Engineer: The target is an immunity protein 30 domain-containing protein, with this sequence: MTIGNVYSGEWSSVKEAENNFLFAKHYFRKSHDFFEKILLIINNVSEQGAVLRFIRDEDFDNSHLEILIPIVIDIAVDGNIDNFHFARDVLIKNSKNNIVRDGLTSIFDELIISRDEYMYRRVAELLIFLSYNDLRERLMDECKKSNNDDIKEIYSDFIKKYNIS

The starting design is a 91-residue minibinder: MPSSFSRAQLSVAIRFASAALQLGSPTGDPRLDRAIERLARFVEARLASSSSSSFLEDLARFISEDLGLSYEEMVRFLRRAREARRREARR

In silico complex, binder last:
């Protein structure tokens, strides 16, 4: 007898779906052009959430991450409401890989010059989750000294919410 | 000839390519629309190749030399793409 039959038919269905999903991912990953397909799929907004979850859950080597991470950063800081948090999950998973830090560093001057409150808030939260304290402090200093009241409010909001100085 | 592209130049090249392919031709500028089409063909052909050369360096070179787009032009396009995405999100 199998232990799965003891619990419920609904649980057995969950296990079957899990096995089918794992098999499908394994099969897709074995195709010789799977990475090229990922790059095409990530540019399709309707598929973007699913492919970001795939990138979050699967391992990629540095040659792939060097290509993916700049794209994922753009989605995390300026992507639509449905997908940006999946992009953020990808960055958090890879936070100890210097490719992520280097990617964020490469856009930092562009971000500061933009004075875009929307991007400031997204990047500020991201830097907290990544524990990139040097970049976080630099962004908070820009917020604190800004002559834009909405941007100054970011500084106050984040100190209060995250108990940081 | 050895590549001299900085990390920022390689990053903006792939970000530009991704945004251009995602946004398509909302500009109505026939020259930009044609550049986006050429970029799409280059990316498809280059990714299908089993070449050992660096994809990011080849991409950056194609954009700067064949399409004639500067770093500043790519950054301006990325800003425009952000504005377009935000208009879509207001729905």
């Amino acid at each position: 007898m199998t232990i799965g039959n003891v619990y419920s038919g609904e649980w057995s269905s969950v296990k079957e779906a899990e096995n089918n999903f794992l098999f499908a991912k394994h099969y897709f990953r074995k195709s010789h052009d799977f990475f090229e397909k990922i790059l095409l799929i990530i540019n399709n907004v309707s598929e973007q959430g699913a492919v970001l979850r795939f990138i979050r859950d699967e391992d990629f080597d540095n040659s792939h991450l060097e290509i993916l991470i700049p794209i994922v950063i753009d989605i995390a800081v300026d992507g639509n409401i449905d997908n940006f948090h999946f992009a953020r999950d990808v960055l958090i998973k890879n936070s100890k890989n210097n490719i992520v830090r280097d990617g964020l560093t490469s856009i930092f001057d562009e971000l500061i010059i933009s004075r875009d409150e929307y991007m400031y808030r997204r990047v500020a939260e991201l830097l907290i989750f990544l524990s990139y304290n040097d970049l976080r402090e630099r962004l908070m200093d820009e917020c604190k000294k800004s002559n834009n009241d909405d941007i100054k409010e970011i500084y106050s909001d984040f100190i209060k919410k995250y108990n940081i100085s | 000839m050895p590549s001299s592209f900085s990390r920022a130049q390689l990053s903006v090249a792939i970000r530009f390519a991704s945004a251009a392919l995602q946004l398509g031709s909302p500009t109505g500028d026939p020259r930009l629309d044609r550049a986006i089409e050429r970029l799409a063909r280059f990316v498809e052909a280059r990714l299908a190749s089993s070449s050992s050369s660096s994809f990011l360096e080849d991409l950056a070179r194609f954009i700067s030399e064949d399409l004639g787009l500067s770093y500043e032009e790519m950054v301006r396009f990325l800003r425009r793409a952000r504005e377009a995405r935000r208009r879509e999100a207001r729905r």

What is the site like?

Analyst: It is mostly helical. Hydrophobic target residues such as L39, I67, P70 and I71 lie among polar N43 and S106 and acidic D74, D78, D102, E110 and D116. All structures and effects here come from computation, not from experiment.

Engineer: What does A40V+L47I+S52P do to the binder?

Analyst: The predicted effect is strongly positive, and this variant becomes the reference. In helix 3, P52 rests against target S63 and H64, where serine had no stable contact. I47 in helix 2 keeps leucine's contacts with target E36 and L39, while V40 stays off the interface. Proline's rigid ring may help seat helix 3, but no mutation is isolated.

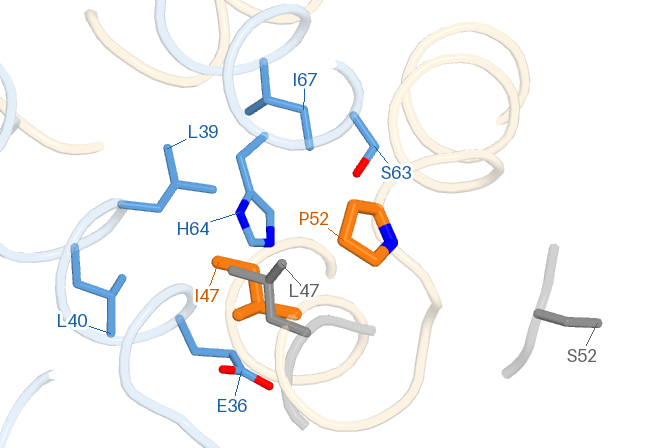
L47I and S52P near target E36, L39, S63 and H64, with old side chains gray, new ones orange and target residues blue. These views use one predicted model apiece and draw its polar contacts as dashes; the discussion ignores those that don't recur across predictions.

Engineer: And R15N+A48Y+P52Q?

Analyst: That is computed to be strongly unfavorable, with no reliable binding pose. In the reference, R15 in helix 1 lies against target P70 and forms salt bridges with target D74 and E110, which short, neutral asparagine cannot do. The loss of P52 or the bulk of Y48 could also contribute.

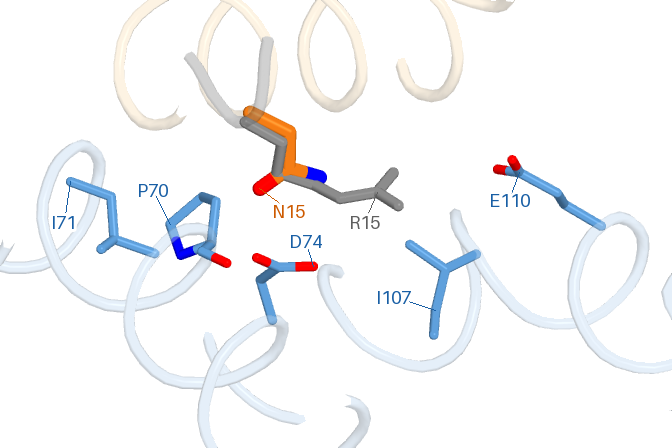
R15N among target P70, D74 and E110.

Engineer: How about R7K+P52Y+R86Y?

Analyst: Its predicted effect is strongly negative, and the binder's placement is uncertain. R7 paired with target E66, while R86 in helix 4 paired with target D78 and D116. Lysine shortens the first side chain, tyrosine removes the second's charge, and P52 goes too, so the cause is unresolved.

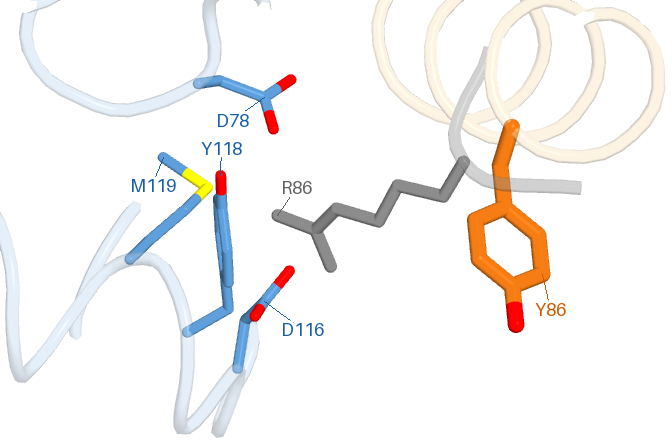
R86Y, laid onto the reference pose, near target D78, D116 and Y118.

Engineer: What happens with A8V+R38G?

Analyst: The pair is computed to be favorable and joins the reference. A8 in helix 1 only grazed target S106, whereas the larger valine packs against it, perhaps filling a small gap. Binder position 38 has no lasting contact either way. Elsewhere, R82 and R85 gain salt bridges to target D74 as R15 loses its own.

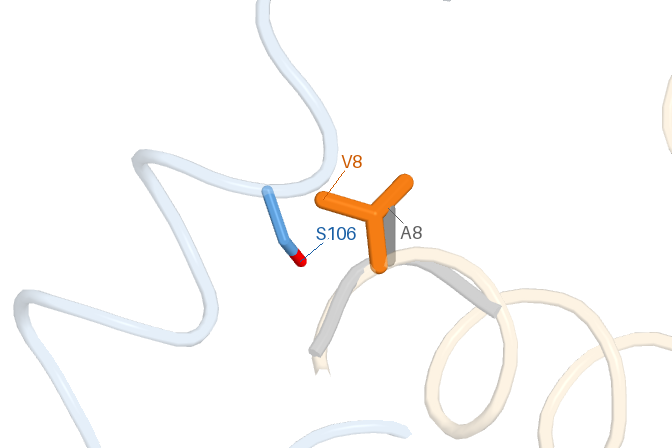
A8V beside target S106.

Engineer: And R7M+L21K+F55R?

Analyst: The predicted effect is large and negative, leaving no dependable pose. Methionine cannot keep R7's salt bridge to target D102. L21 and F55 lay against target N43 and L39, respectively, and both become charged. Arginine seems a poor partner for that leucine, though any of the three could be responsible.

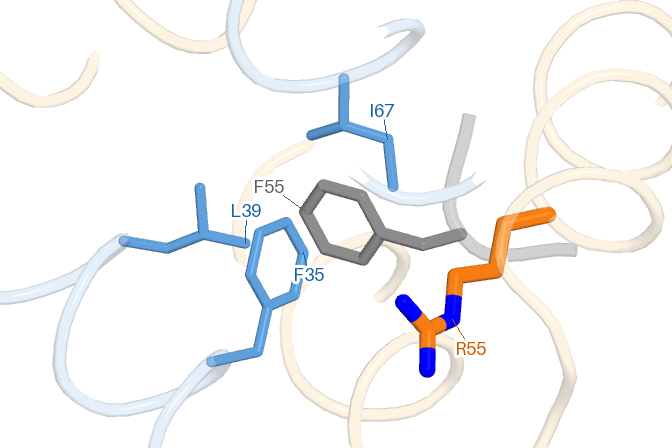
F55R near target F35, L39 and I67.

Engineer: What about Q22E+G38R+S54E?

Analyst: It is computed to be strongly unfavorable. Q22 in helix 1 sat against target N43 and V45, which glutamate hardly reaches. The other two positions make no stable contact, and R82 and R85 lose their bridges to target D74. Added negative charge may suit this acidic target poorly.

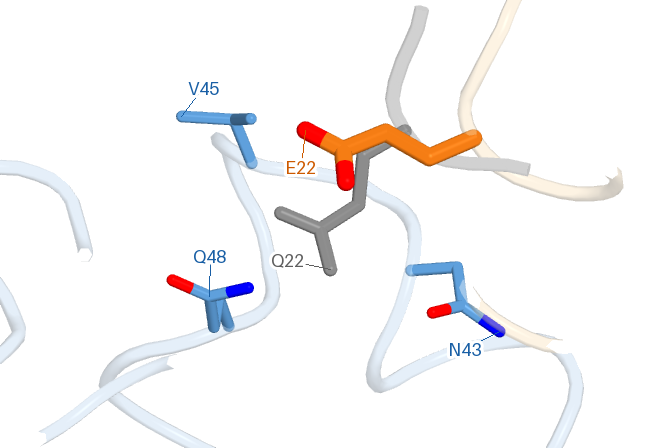
Q22E near target N43, V45 and Q48.

Engineer: How does V8A+D58S fare?

Analyst: The predicted effect is negative. Alanine again just brushes target S106, while binder position 58 stays off the interface. Valine now comes out ahead in both directions, which suggests its packing helps, although each comparison includes another mutation.

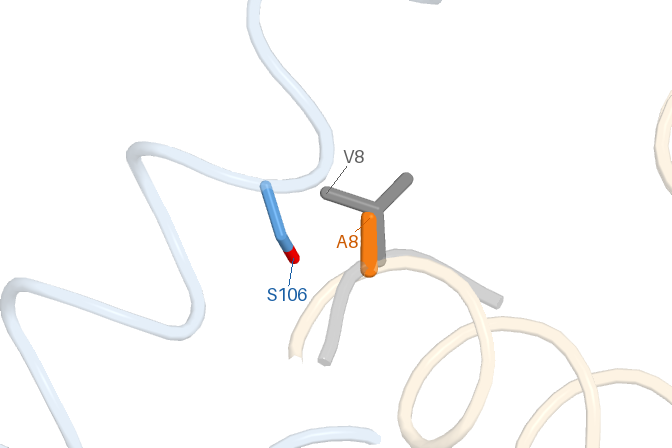
V8A beside target S106.

Engineer: And Q22E+I47L+E88R?

Analyst: This variant is computed to be highly unfavorable. E22 keeps target N43 but loses V45, L47 trades target L40 for L39, and R88 only skims target V45. Q22E is a plausible cause, since it recurs here with different partners.

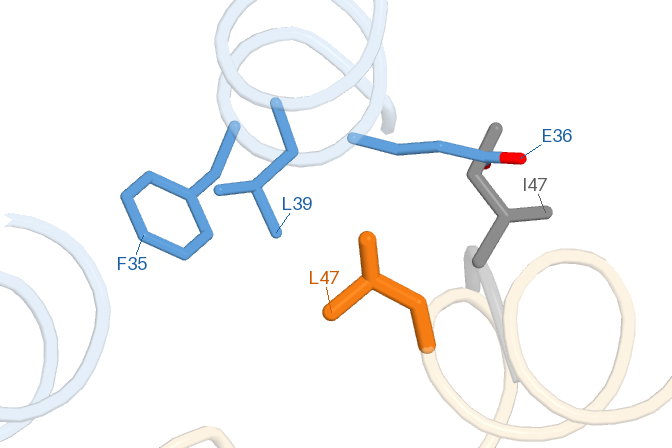
I47L near target F35, E36 and L39, with the old binder laid onto the new pose.

Engineer: What does Q22T+A48Y+S49Y do?

Analyst: It has a strongly negative predicted effect. The shorter threonine touches target N43 but not V45. Y48 gains packing against target D33 and E36, Y49 finds no steady partner, and F55 loses target L39. Extra aromatic contact on helix 2 does not rescue the combination.

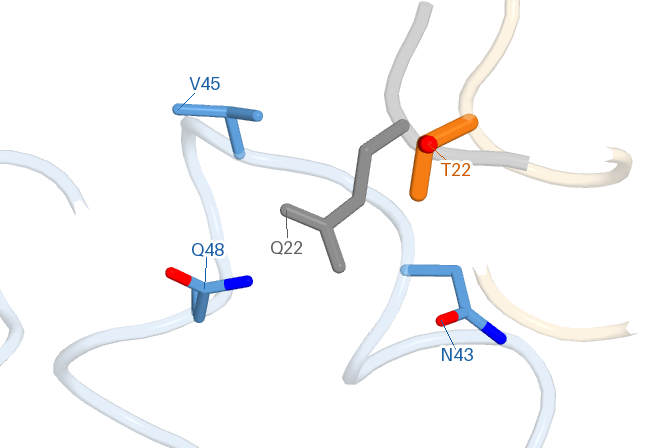
Q22T near target N43, V45 and Q48.

Engineer: And I14V+R15W+V75P?

Analyst: That set is computed to be strongly unfavorable, and no trustworthy pose emerges. I14 covered the target's hydrophobic I67, P70 and I71, and valine offers less surface. Tryptophan cannot replace R15's salt bridge to target E110, and proline may distort helix 4. Each is a credible cause.

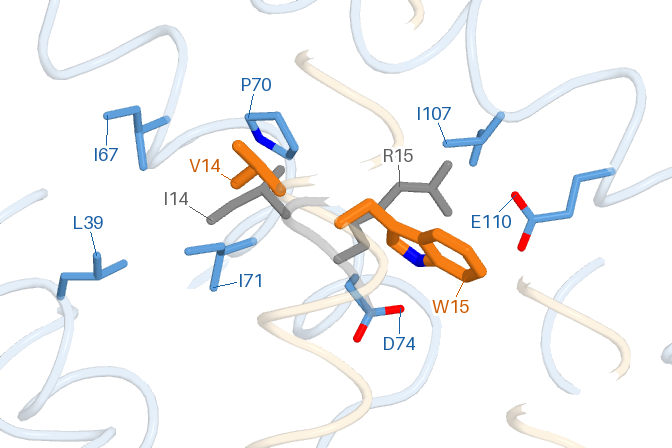
R15W and I14V, laid onto the reference pose, near target I67, P70, I71, D74 and E110.

Engineer: What about S11A+V12W+A48L?

Analyst: The predicted effect is strongly negative. All three positions had only glancing contacts, and now A11, W12 and L48 meet target P70, E110 and D33, respectively. Those gains do not explain the result, though covering acids with hydrophobic groups may cost them hydration.

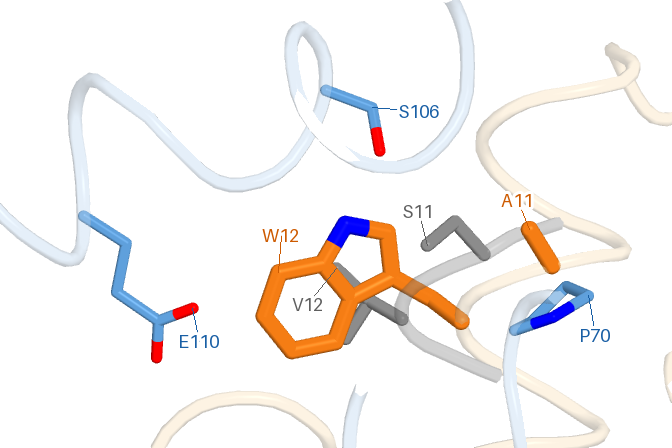
V12W and S11A near target P70, S106 and E110.

Engineer: How does Q22S+V43I+R86Y compare?

Analyst: It is computed to be unfavorable. S22 hydrogen-bonds to the backbone of target N43, and binder I43 gains packing with target E36 and L40. Y86 lies against target D116 and Y118 but lacks arginine's salt bridges to target D78 and D116. Losing that charge pairing may outweigh the gains.

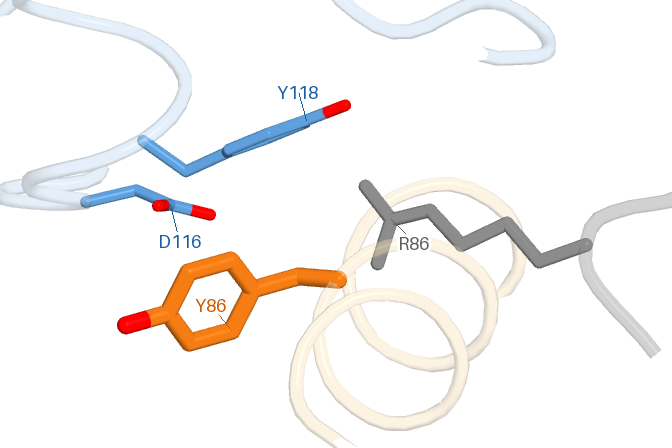
R86Y near target D116 and Y118, with the old binder laid onto the new pose.

Engineer: And Q22E+E44L+L78N?

Analyst: Here the predicted effect is strongly negative, without a reliable pose. Q22E again alters the partner of target N43 and V45. E44 had no stable contact and L78 only grazed target E110, so any harm from those two mutations may be indirect, perhaps through the binder's fold.

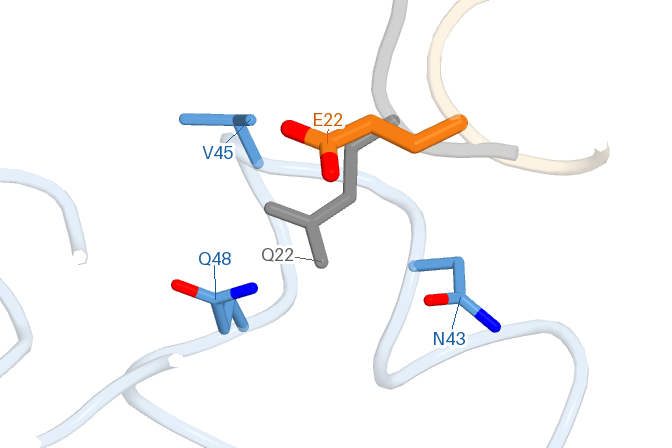
Q22E beside target N43, V45 and Q48.

Engineer: What happens with I47K+L78N+R86H?

Analyst: The combination is computed to be highly unfavorable, and the binder cannot be placed with confidence. Lysine puts a charge where I47 met target E36 and L40. Histidine, shorter and mostly neutral, is unlikely to preserve R86's bridges to target D78 and D116. L78N remains a suspect too.

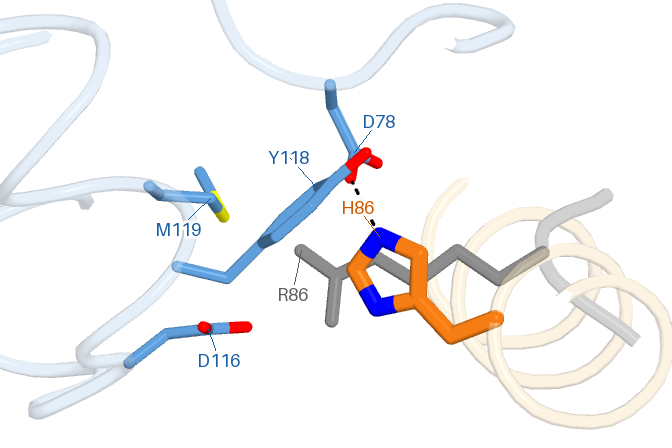
R86H near target D78, D116 and Y118.

Engineer: And A19I+S54E+Y71F?

Analyst: The predicted effect is positive, and all three enter the reference. I19 in helix 1 now reaches target D74, and F71 in helix 4 meets target I113, where neither predecessor had a lasting contact. Binder V75 also settles against target E110 and I113, so broader nonpolar packing may explain the gain. E54 stays off the interface, and its presence here makes it a less likely cause of the earlier loss with Q22E.

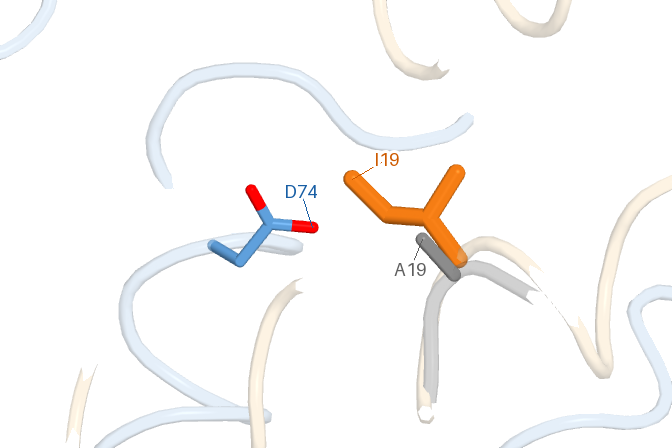
A19I beside target D74.

Engineer: What about E44L+D58S+L78F?

Analyst: The predicted effect is about neutral, so the reference stays. L44 gains target L40, F78 keeps leucine's contact with target E110, and S58 has no steady partner. Meanwhile, R15 loses target I107 and F71 loses target I113, so gains and losses may cancel.

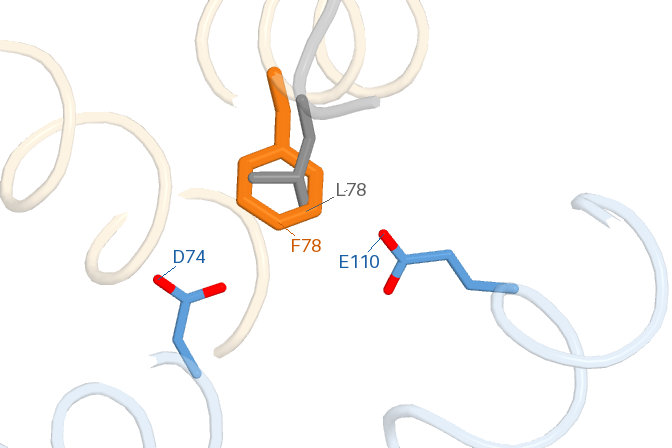
L78F near target D74 and E110.

Engineer: How does R7N+Q22L fare?

Analyst: It is computed to be strongly unfavorable. N7 loses both the packing and the salt bridge with target D102. L22 still touches target N43 but cannot make glutamine's hydrogen bond to it. Both polar interactions may matter, though their shares cannot be separated.

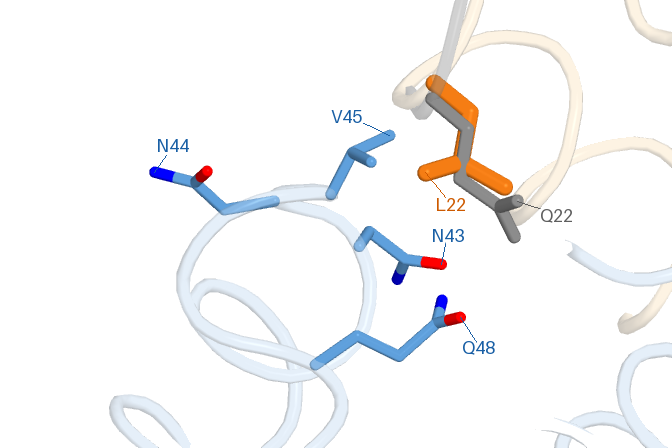
Q22L near target N43, V45 and Q48.

Engineer: And V12P+P52Q?

Analyst: The predicted effect is negative. V12 rested against target E110, which P12 scarcely touches, and nearby R7 and V8 lose packing, suggesting that proline disturbs helix 1. Q52 keeps target S63 and I67 and adds target F35 and H64. Since P52Q permits a pose here, as A48Y did alongside Q22T, R15N looks the likeliest reason the pose was lost with R15N+A48Y+P52Q.

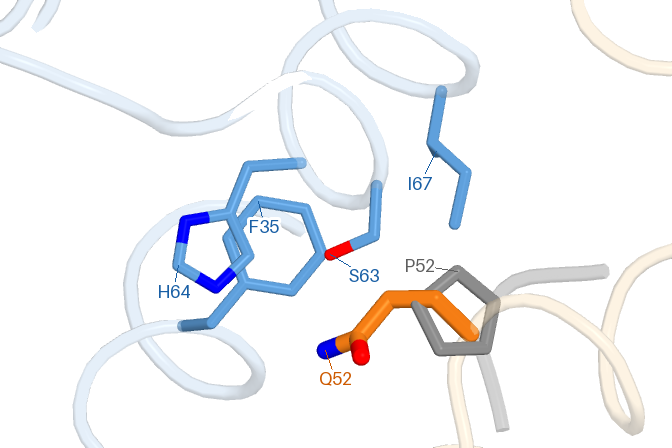
P52Q near target F35, S63, H64 and I67.

Engineer: Which design is best overall?

Analyst: The one carrying A8V+A19I+R38G+A40V+L47I+S52P+S54E+Y71F. Relative to the start, the predicted effect is strongly positive, and the interface is modelled with confidence. Its sequence is: MPSSFSRVQLSVAIRFASIALQLGSPTGDPRLDRAIEGLVRFVEARIASSSPSEFLEDLARFISEDLGLSFEEMVRFLRRAREARRREARR

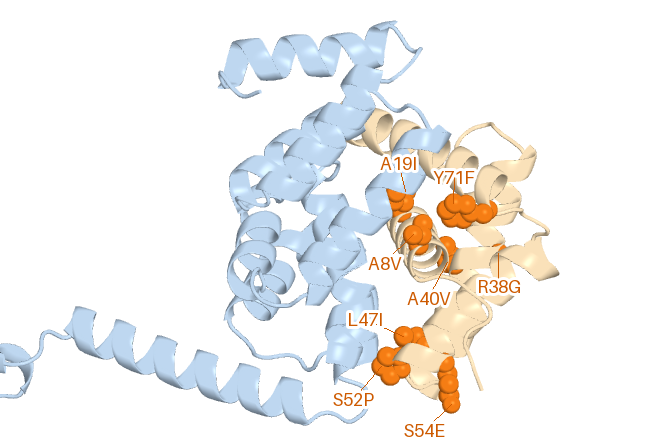
The final complex, with the target pale blue, the binder pale orange and side chains that differ from the start as orange spheres.

Engineer: So what does this target want from a binder?

Analyst: The predictions favor arginines facing the target's acids: binder R7 at target D102, R15 at E110, R82 at D74 and E110, R85 at D74 and D78, and R86 at D78 and D116. They also favor neutral hydrogen-bonding groups, with S11 at target S106 and both S18 and Q22 at target N43. Every variant replacing Q22 fares worse, though always alongside other mutations.

Nonpolar packing completes the modelled interface. I14 covers target I67, P70 and I71, I47 and F55 meet target L39, and P52 and L56 meet target I67. V8 and I19 extend helix 1's contact, while F71 and V75 cover target I113.

The predictions argue against removing the interface arginines, placing an acid at binder position 22, charging the hydrophobic contacts, or putting proline at binder position 12 or 75. These are inferences from grouped mutations, but they point toward modest nonpolar additions that preserve the charge pairing, rather than bulky groups that merely add contact.